Scientist: The target is bacterial dihydrofolate reductase: MNPSNGESRVAVVMVAALTRNGVIGVDNRLPWHLPEDLKFFKRITLGKPLVMGRKTFDSIGRPLPGRLNIVVTRDTSFQREGVRVCHDLADALALAERQAIAEGVDEIAVIGGGEIFTQAMPRASRLYLTEIDTTLEGDAYFPPLDDRQWQEIERRPGRAEGTDAQADKSDTQEGRPDYAFVVYERR

The starting minibinder has 67 residues: MSKEELRKLIKKLYKEYKKELKSLDIPFDPDEEEVLKEAFEKLSKEADNPEEATDAFLKFMAGLVIS

Predicted structure:
Amino acid sequence: MNPSNGESRVAVVMVAALTRNGVIGVDNRLPWHLPEDLKFFKRITLGKPLVMGRKTFDSIGRPLPGRLNIVVTRDTSFQREGVRVCHDLADALALAERQAIAEGVDEIAVIGGGEIFTQAMPRASRLYLTEIDTTLEGDAYFPPLDDRQWQEIERRPGRAEGTDAQADKSDTQEGRPDYAFVVYERR
Amino acid sequence: MSKEELRKLIKKLYKEYKKELKSLDIPFDPDEEEVLKEAFEKLSKEADNPEEATDAFLKFMAGLVIS
Repeated sequence: MNPSNGESRVAVVMVAALTRNGVIGVDNRLPWHLPEDLKFFKRITLGKPLVMGRKTFDSIGRPLPGRLNIVVTRDTSFQREGVRVCHDLADALALAERQAIAEGVDEIAVIGGGEIFTQAMPRASRLYLTEIDTTLEGDAYFPPLDDRQWQEIERRPGRAEGTDAQADKSDTQEGRPDYAFVVYERR
Repeated sequence: MSKEELRKLIKKLYKEYKKELKSLDIPFDPDEEEVLKEAFEKLSKEADNPEEATDAFLKFMAGLVIS
């Protein structure tokens, strides 16, 4: 028995780090190193099908284990071991949903970049965002959030310094802004 | 920058990175020898100075942490 479209048990979620003015990338990444954000990303995504654009895949640099990796690209010659390739977002979301249902997983995670987030936003019901408390000129942006459509349900501050008060700063910790992990649900 | 300088920088950055991950309770227990070898191979192709090497190292490590 097939459930109606309104009874889908698999949510499309989006996972991103962005600045106050919505920047998600400068040359395909943000310029800060935030290890807690990496932990958050892994915790949210592990075990879930992932949908991403080609630039995001290249930035990550490898297929992520424990998760079905689906890359959306118009490049018909692109192939990579450990990756499923789709040529539009609708096919990728359909594939991700089939995998999620087969594995009893209730979310599929869209992880970027800006064009993919923009296309996926109408289908998304939950956002896992790392909100970085600064502004930046960038070349990739998260789609605008309409406060009338999205409700903040959780907020937890991140650690900006990463060391105890008595430790010397290291090269890996320089220049970090404040940030928080925020969850939104569609109203 | 010389290859020897790059190797020393990578070892320093890796040590600092592991210390930070431990302080944040982030699991990370790969084969250190393999990580340092892979990092050197990738960074020797991408970085011409310590600043570029540090940026490339952090990108490389981010991919490992989220794996």

Where does it sit?

Colleague: Its first and third helices meet a patch running from the target's His33 and Pro35 across Leu38 and Phe41 to Ile60 and Leu64, bordered by charged residues such as Arg29, Lys39 and Arg67. The structures, and every verdict on whether binding rises, falls or holds, come from computation rather than measurement.

Scientist: What do the substitutions E16K, L58Y and G63P do?

Colleague: Computed binding goes up, making this the best design so far. In the first helix, Lys16 removes a negative charge near target Asp171, though binder Lys12 loses its salt bridge there. In the third, Tyr58 keeps leucine's contact with target His33, and Pro63 rests on target Ile60, which glycine only grazed. Charge relief and firmer packing may both help, but the credit can't be divided.

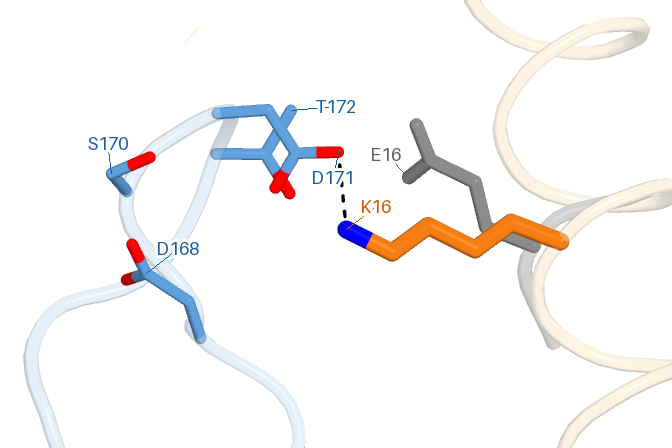
E16K near target Asp168, Ser170, Asp171 and Thr172, with the old side chain gray, the new one orange and target residues blue. Only one of the repeated predictions is pictured each time, with dashes for its possible hydrogen bonds; only those that persist from model to model count as bonds in the text.

Scientist: Building on that, what about E20D and L21D?

Colleague: Computed binding goes down sharply, and no reliable pose emerges. Binder Glu20 lay against target Pro35 and paired with target Arg176, while Leu21 brushed that proline. Aspartates favor helices less and probably suit this nonpolar ring poorly.

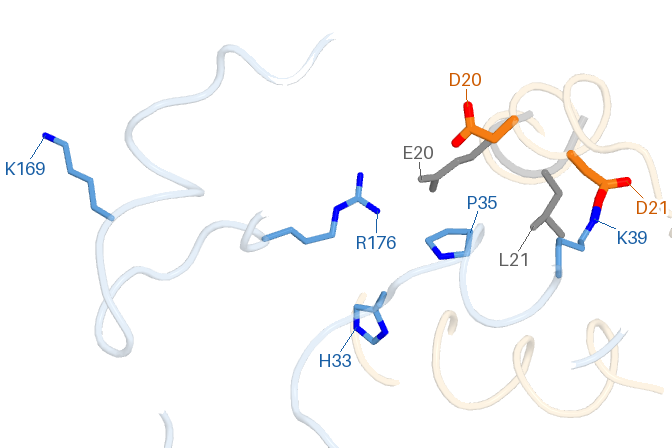
E20D and L21D with target His33, Pro35, Lys39, Lys169 and Arg176.

Scientist: And L13A, E38Q and Y58W?

Colleague: Computed binding falls a long way. Binder position 13 has no lasting target contact either way, Gln38 skims target Arg62 as glutamate did, and Trp58 still meets target His33. These contacts don't explain the loss.

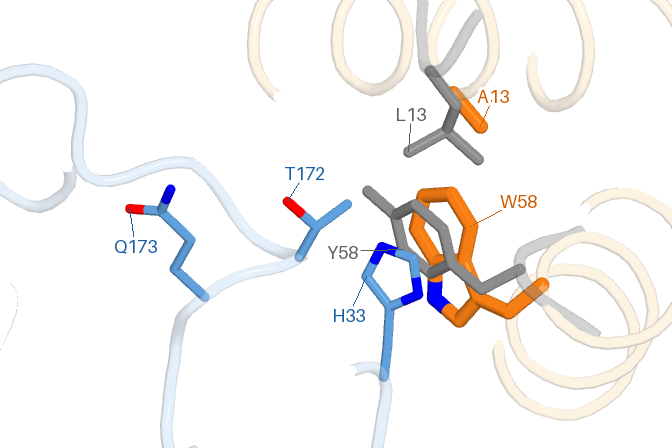
Y58W and L13A with target His33, Thr172 and Gln173.

Scientist: How does L21F fare with S67A?

Colleague: Computed binding goes down steeply. Phe21 presses on target His33 and Pro35, and the terminal Ala67 keeps serine's contacts while adding a backbone hydrogen bond to target Lys42. However, binder Leu24 loses target Glu36 and Lys39, so the larger ring may unsettle its neighbor here.

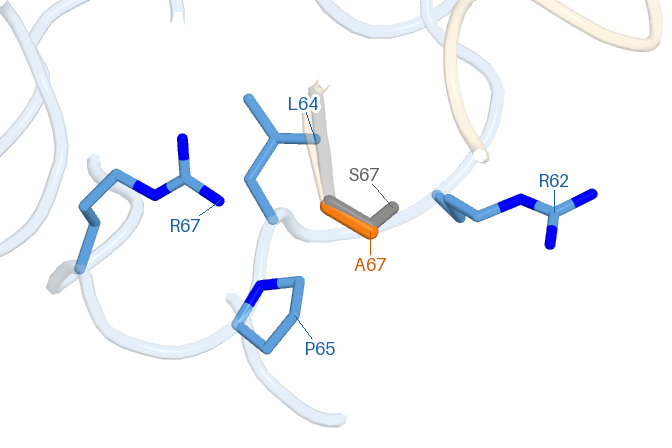
S67A beside target Arg62, Leu64, Pro65 and Arg67.

Scientist: What happens with S23A and K59N?

Colleague: Computed binding goes up, and this becomes the best design so far. Position 23 stays off the interface, though alanine generally favors helices. Asn59 keeps lysine's contact with target Arg29, without the like charge, and hydrogen-bonds to the backbone of target Leu30. Binder Tyr17 also gains target Pro35, and Glu20 hydrogen-bonds to target His33. Asn59 is a plausible contributor, but it isn't tested alone.

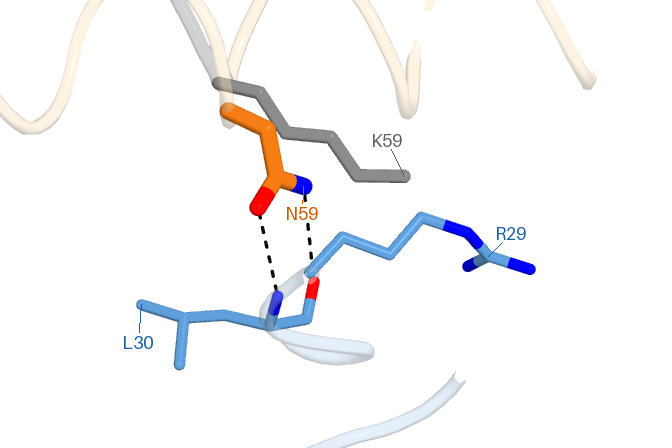
K59N beside target Arg29 and Leu30.

Scientist: From there, what of Y17D, E51K and S67A?

Colleague: Computed binding goes down. Tyr17 covered target His33 and Pro35, whereas Asp17 offers just a hydrogen bond to the histidine, which binder Glu20 lets go. Lys51 makes no lasting contact, and Ala67 again reaches target Lys42. Binder Tyr58 gains contacts, but apparently too little to compensate.

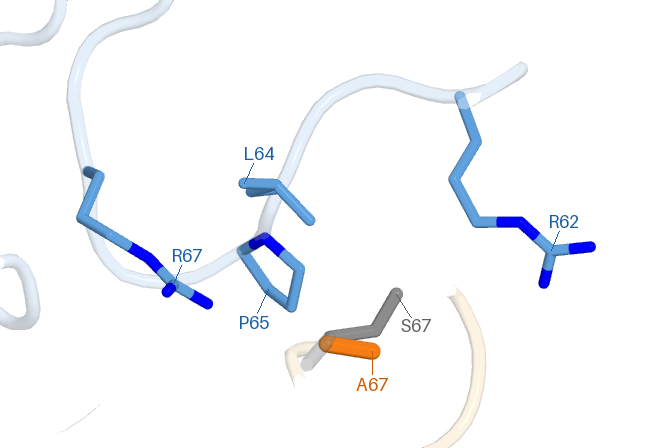
S67A with target Arg62, Leu64, Pro65 and Arg67.

Scientist: Suppose L21F and S67A come with A56L?

Colleague: Computed binding holds about level, so nothing is carried forward. Phe21 lies on target Pro35, and Ala67 trades its backbone bond from target Arg67 to Lys42. Leu56, in the third helix, reaches target Arg29, which alanine didn't. That may offset binder Tyr17 and Glu20 leaving target His33. Phe21 evidently can be tolerated in some settings.

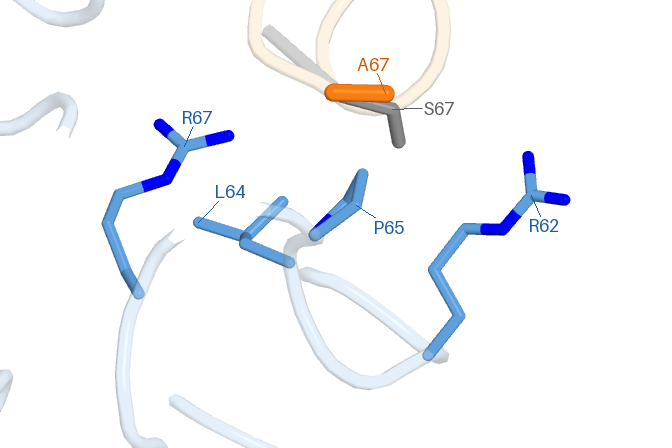
S67A near target Arg62, Leu64, Pro65 and Arg67.

Scientist: And Y17M with S67A?

Colleague: There is little change in computed binding. Met17 keeps tyrosine's contact with target His33 but not Pro35, and Ala67 adds its bond to target Lys42. An aromatic ring seems dispensable at binder position 17.

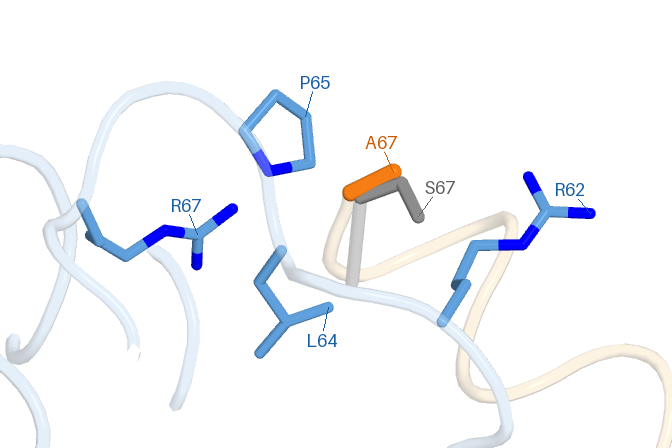
Target Arg62, Leu64, Pro65 and Arg67 around S67A.

Scientist: What about L21F, D55L and S67A?

Colleague: Computed binding drops heavily. Phe21 meets target Pro35, Ala67 bonds to target Lys42, and Leu55 finds target Trp32 where aspartate had no lasting partner. Yet binder Glu20 loses target His33, and Leu24 loses Pro35. With D55L in place of A56L, this combination does much worse, so where the extra leucine goes seems to matter.

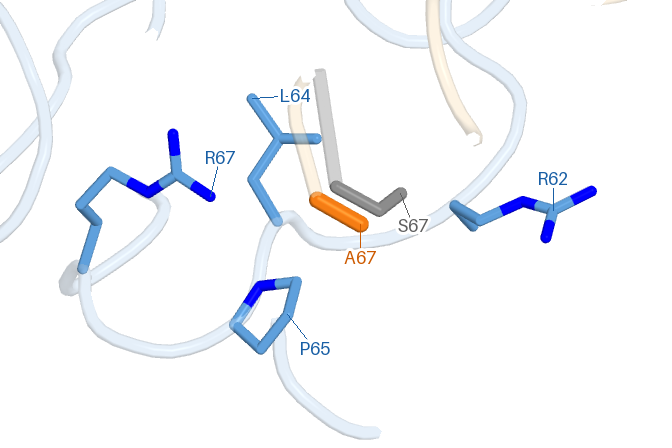
S67A alongside target Arg62, Leu64, Pro65 and Arg67.

Scientist: How do L21H and L24I do?

Colleague: Computed binding is far lower. His21 only skims target His33, Pro35 and Leu38, while Ile24 keeps leucine's contacts. Binder Tyr17 slips off target Pro35. A polar ring at 21 or a beta-branched side chain at 24 may disturb the first helix.

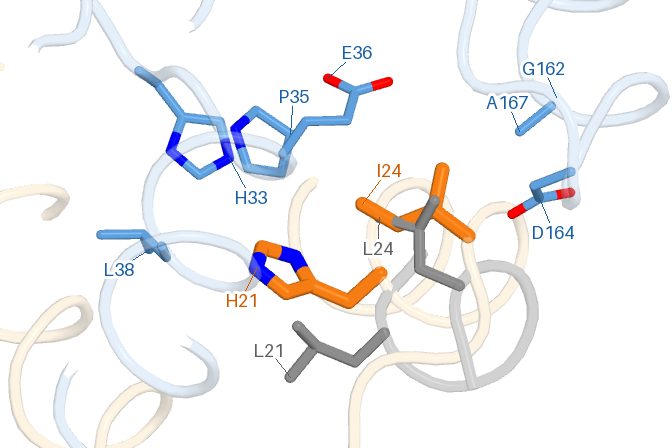
L24I and L21H with target residues including His33, Pro35, Glu36 and Leu38.

Scientist: And Y17R together with L64N?

Colleague: Computed binding goes down a great deal, with no dependable pose. Arginine replaces the ring lying on target His33 and Pro35. Binder Leu64 only brushed target Arg62, so asparagine might instead harm the binder's own packing. Either could be responsible.

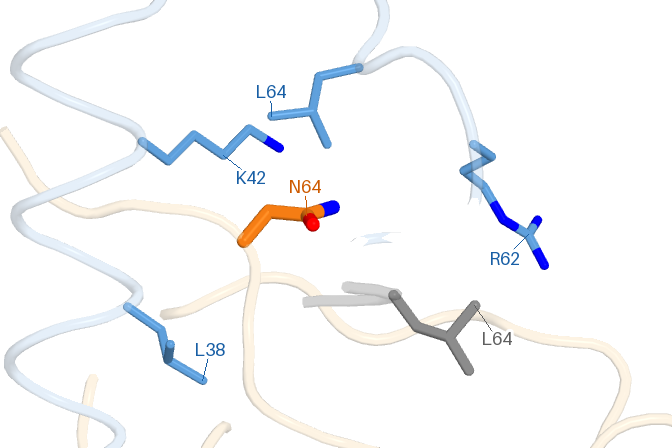
L64N, laid onto the earlier design's pose, with target Leu38, Lys42, Arg62 and Leu64.

Scientist: What do Y17D, A56L and S67A give?

Colleague: Computed binding stays about the same. Asp17 swaps tyrosine's packing for a hydrogen bond to target His33, Leu56 reaches target Arg29, and Ala67 bonds to target Lys42. This outdoes the version carrying E51K instead of A56L, perhaps because Leu56 makes up for lost packing.

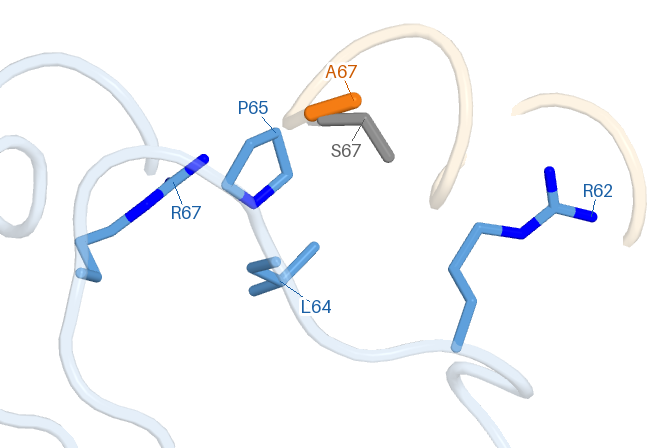
S67A shown against target Arg62, Leu64, Pro65 and Arg67.

Scientist: What about D25E and I66P?

Colleague: Computed binding plunges, and the pose becomes uncertain. Asp25, in a binder loop, only grazed target Lys39. Ile66, however, nestled among target Leu38, Phe41 and Leu64, with a backbone bond to target Arg67. Proline has less reach and no backbone amide hydrogen, making it the likelier cause.

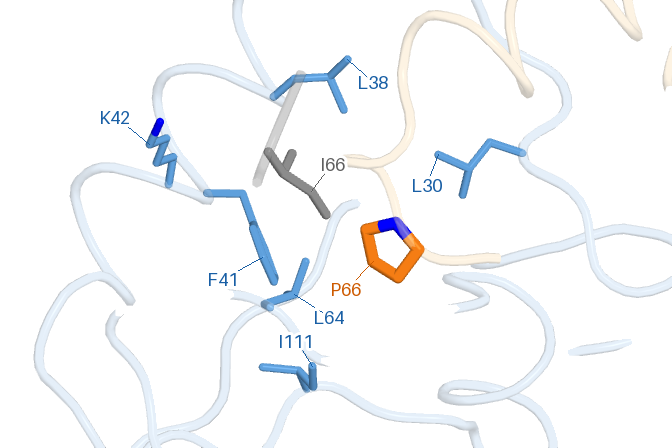
I66P, laid onto the earlier design's pose, with target residues including Leu38, Phe41 and Leu64.

Scientist: And Y17H, E20D and V65L?

Colleague: Computed binding goes down substantially. Leu65 touches target Leu38 as valine did, but His17 and Asp20 both lose hold of target His33 and Pro35. The shorter side chains probably can't span the gap.

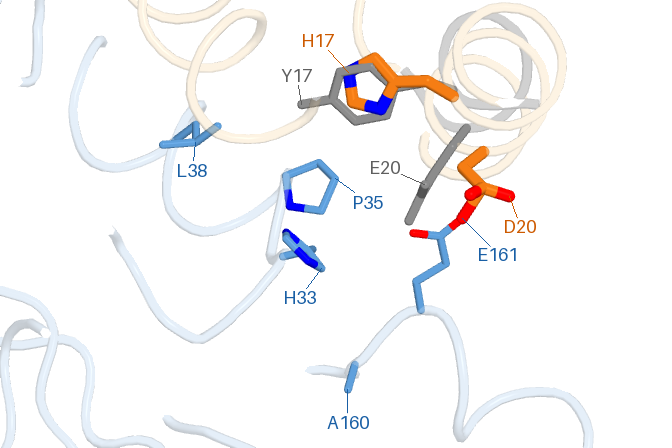
E20D and Y17H with target residues including His33, Pro35 and Leu38.

Scientist: How about I26V with A62S?

Colleague: Computed binding declines. Val26 keeps the loop's contacts with target Pro35 and Lys39, and Ser62 still meets target Leu38, but binder Tyr17 and Glu20 leave target His33. A smaller loop residue, or a hydroxyl against leucine, may loosen the fit.

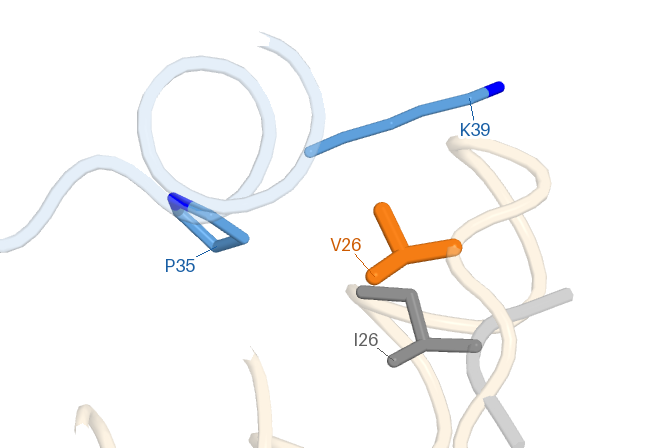
I26V beside target Pro35 and Lys39.

Scientist: What happens with Y58H and A62F?

Colleague: Computed binding goes down markedly. His58 adds a hydrogen bond to target His33, and Phe62 extends beyond alanine's partner, target Leu38, to Phe41 and Ile60. Binder Ile26 loses target Pro35, though, so the bulk may shift the binder despite the added contacts.

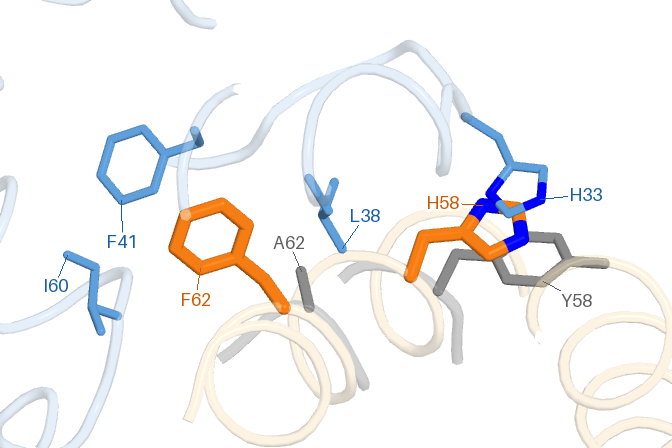
A62F and Y58H with target His33, Leu38, Phe41 and Ile60.

Scientist: And L21F, A62L and P63L?

Colleague: Computed binding falls steeply, leaving no trustworthy pose. All three enlarge side chains, at 21 near target Pro35, at 62 against target Leu38 and at 63 against target Ile60. Crowding is a reasonable guess, though no single substitution can be blamed.

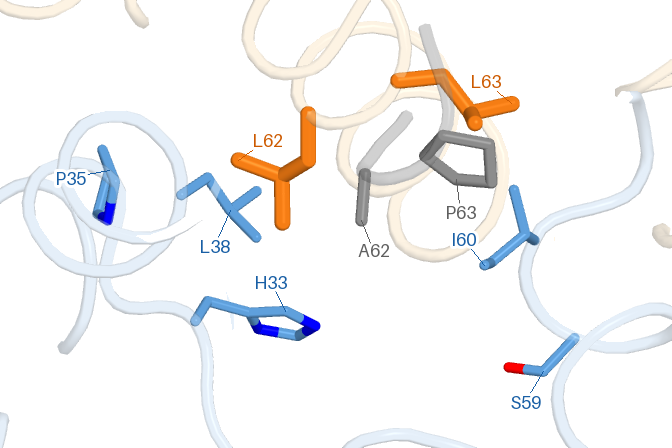
P63L and A62L with target His33, Pro35, Leu38, Ser59 and Ile60.

Scientist: What about E51K and Y58N?

Colleague: Computed binding is essentially unchanged. Lys51 newly brushes target Gln173, and Asn58 keeps tyrosine's contact with target His33, while binder Tyr17 and Glu20 lose target Pro35. Position 58 apparently doesn't require a ring.

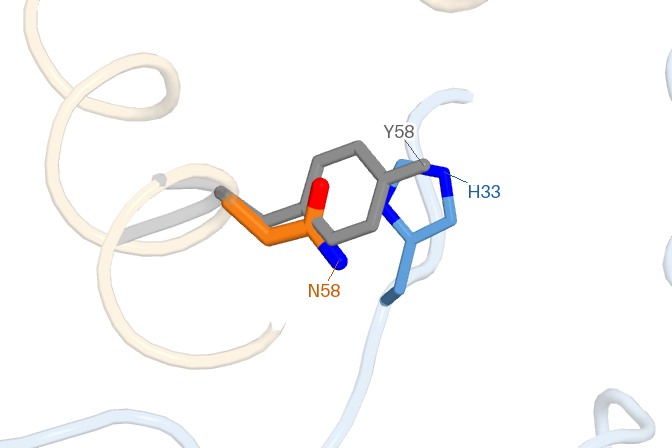
Y58N beside target His33.

Scientist: Which design comes out best overall?

Colleague: The one carrying E16K, S23A, L58Y, K59N and G63P. Its computed binding is above the start's, and its interface is confidently predicted: MSKEELRKLIKKLYKKYKKELKALDIPFDPDEEEVLKEAFEKLSKEADNPEEATDAFYNFMAPLVIS

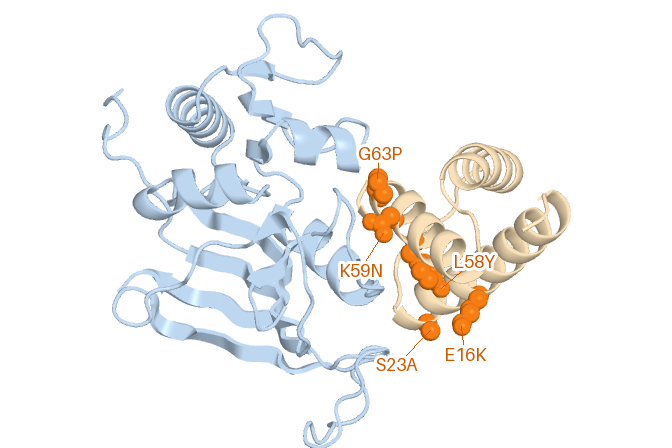
The whole final complex, with the target pale blue, the binder pale orange and side chains that differ from the start as orange spheres.

Scientist: So what does this target want from a binder?

Colleague: The predictions favor nonpolar packing with hydrogen bonds around its edge. Binder Ile66 sits among target Leu38, Phe41 and Leu64, supported by Val65, a small Ala62 and a compact Pro63. Around target His33 and Pro35, they favor a long glutamate at 20 and aliphatic Leu24 and Ile26. Tyrosine suits 17 and 58, although methionine at 17 and asparagine at 58 are tolerated. Neutral Asn59 fits beside target Arg29 and Leu30.

They disfavor designs with bulk at 62, aspartate at 20, polar residues at 21 or proline at 66. Those substitutions all came with others, so each warning is an inference, and extra contacts alone don't guarantee stronger computed binding.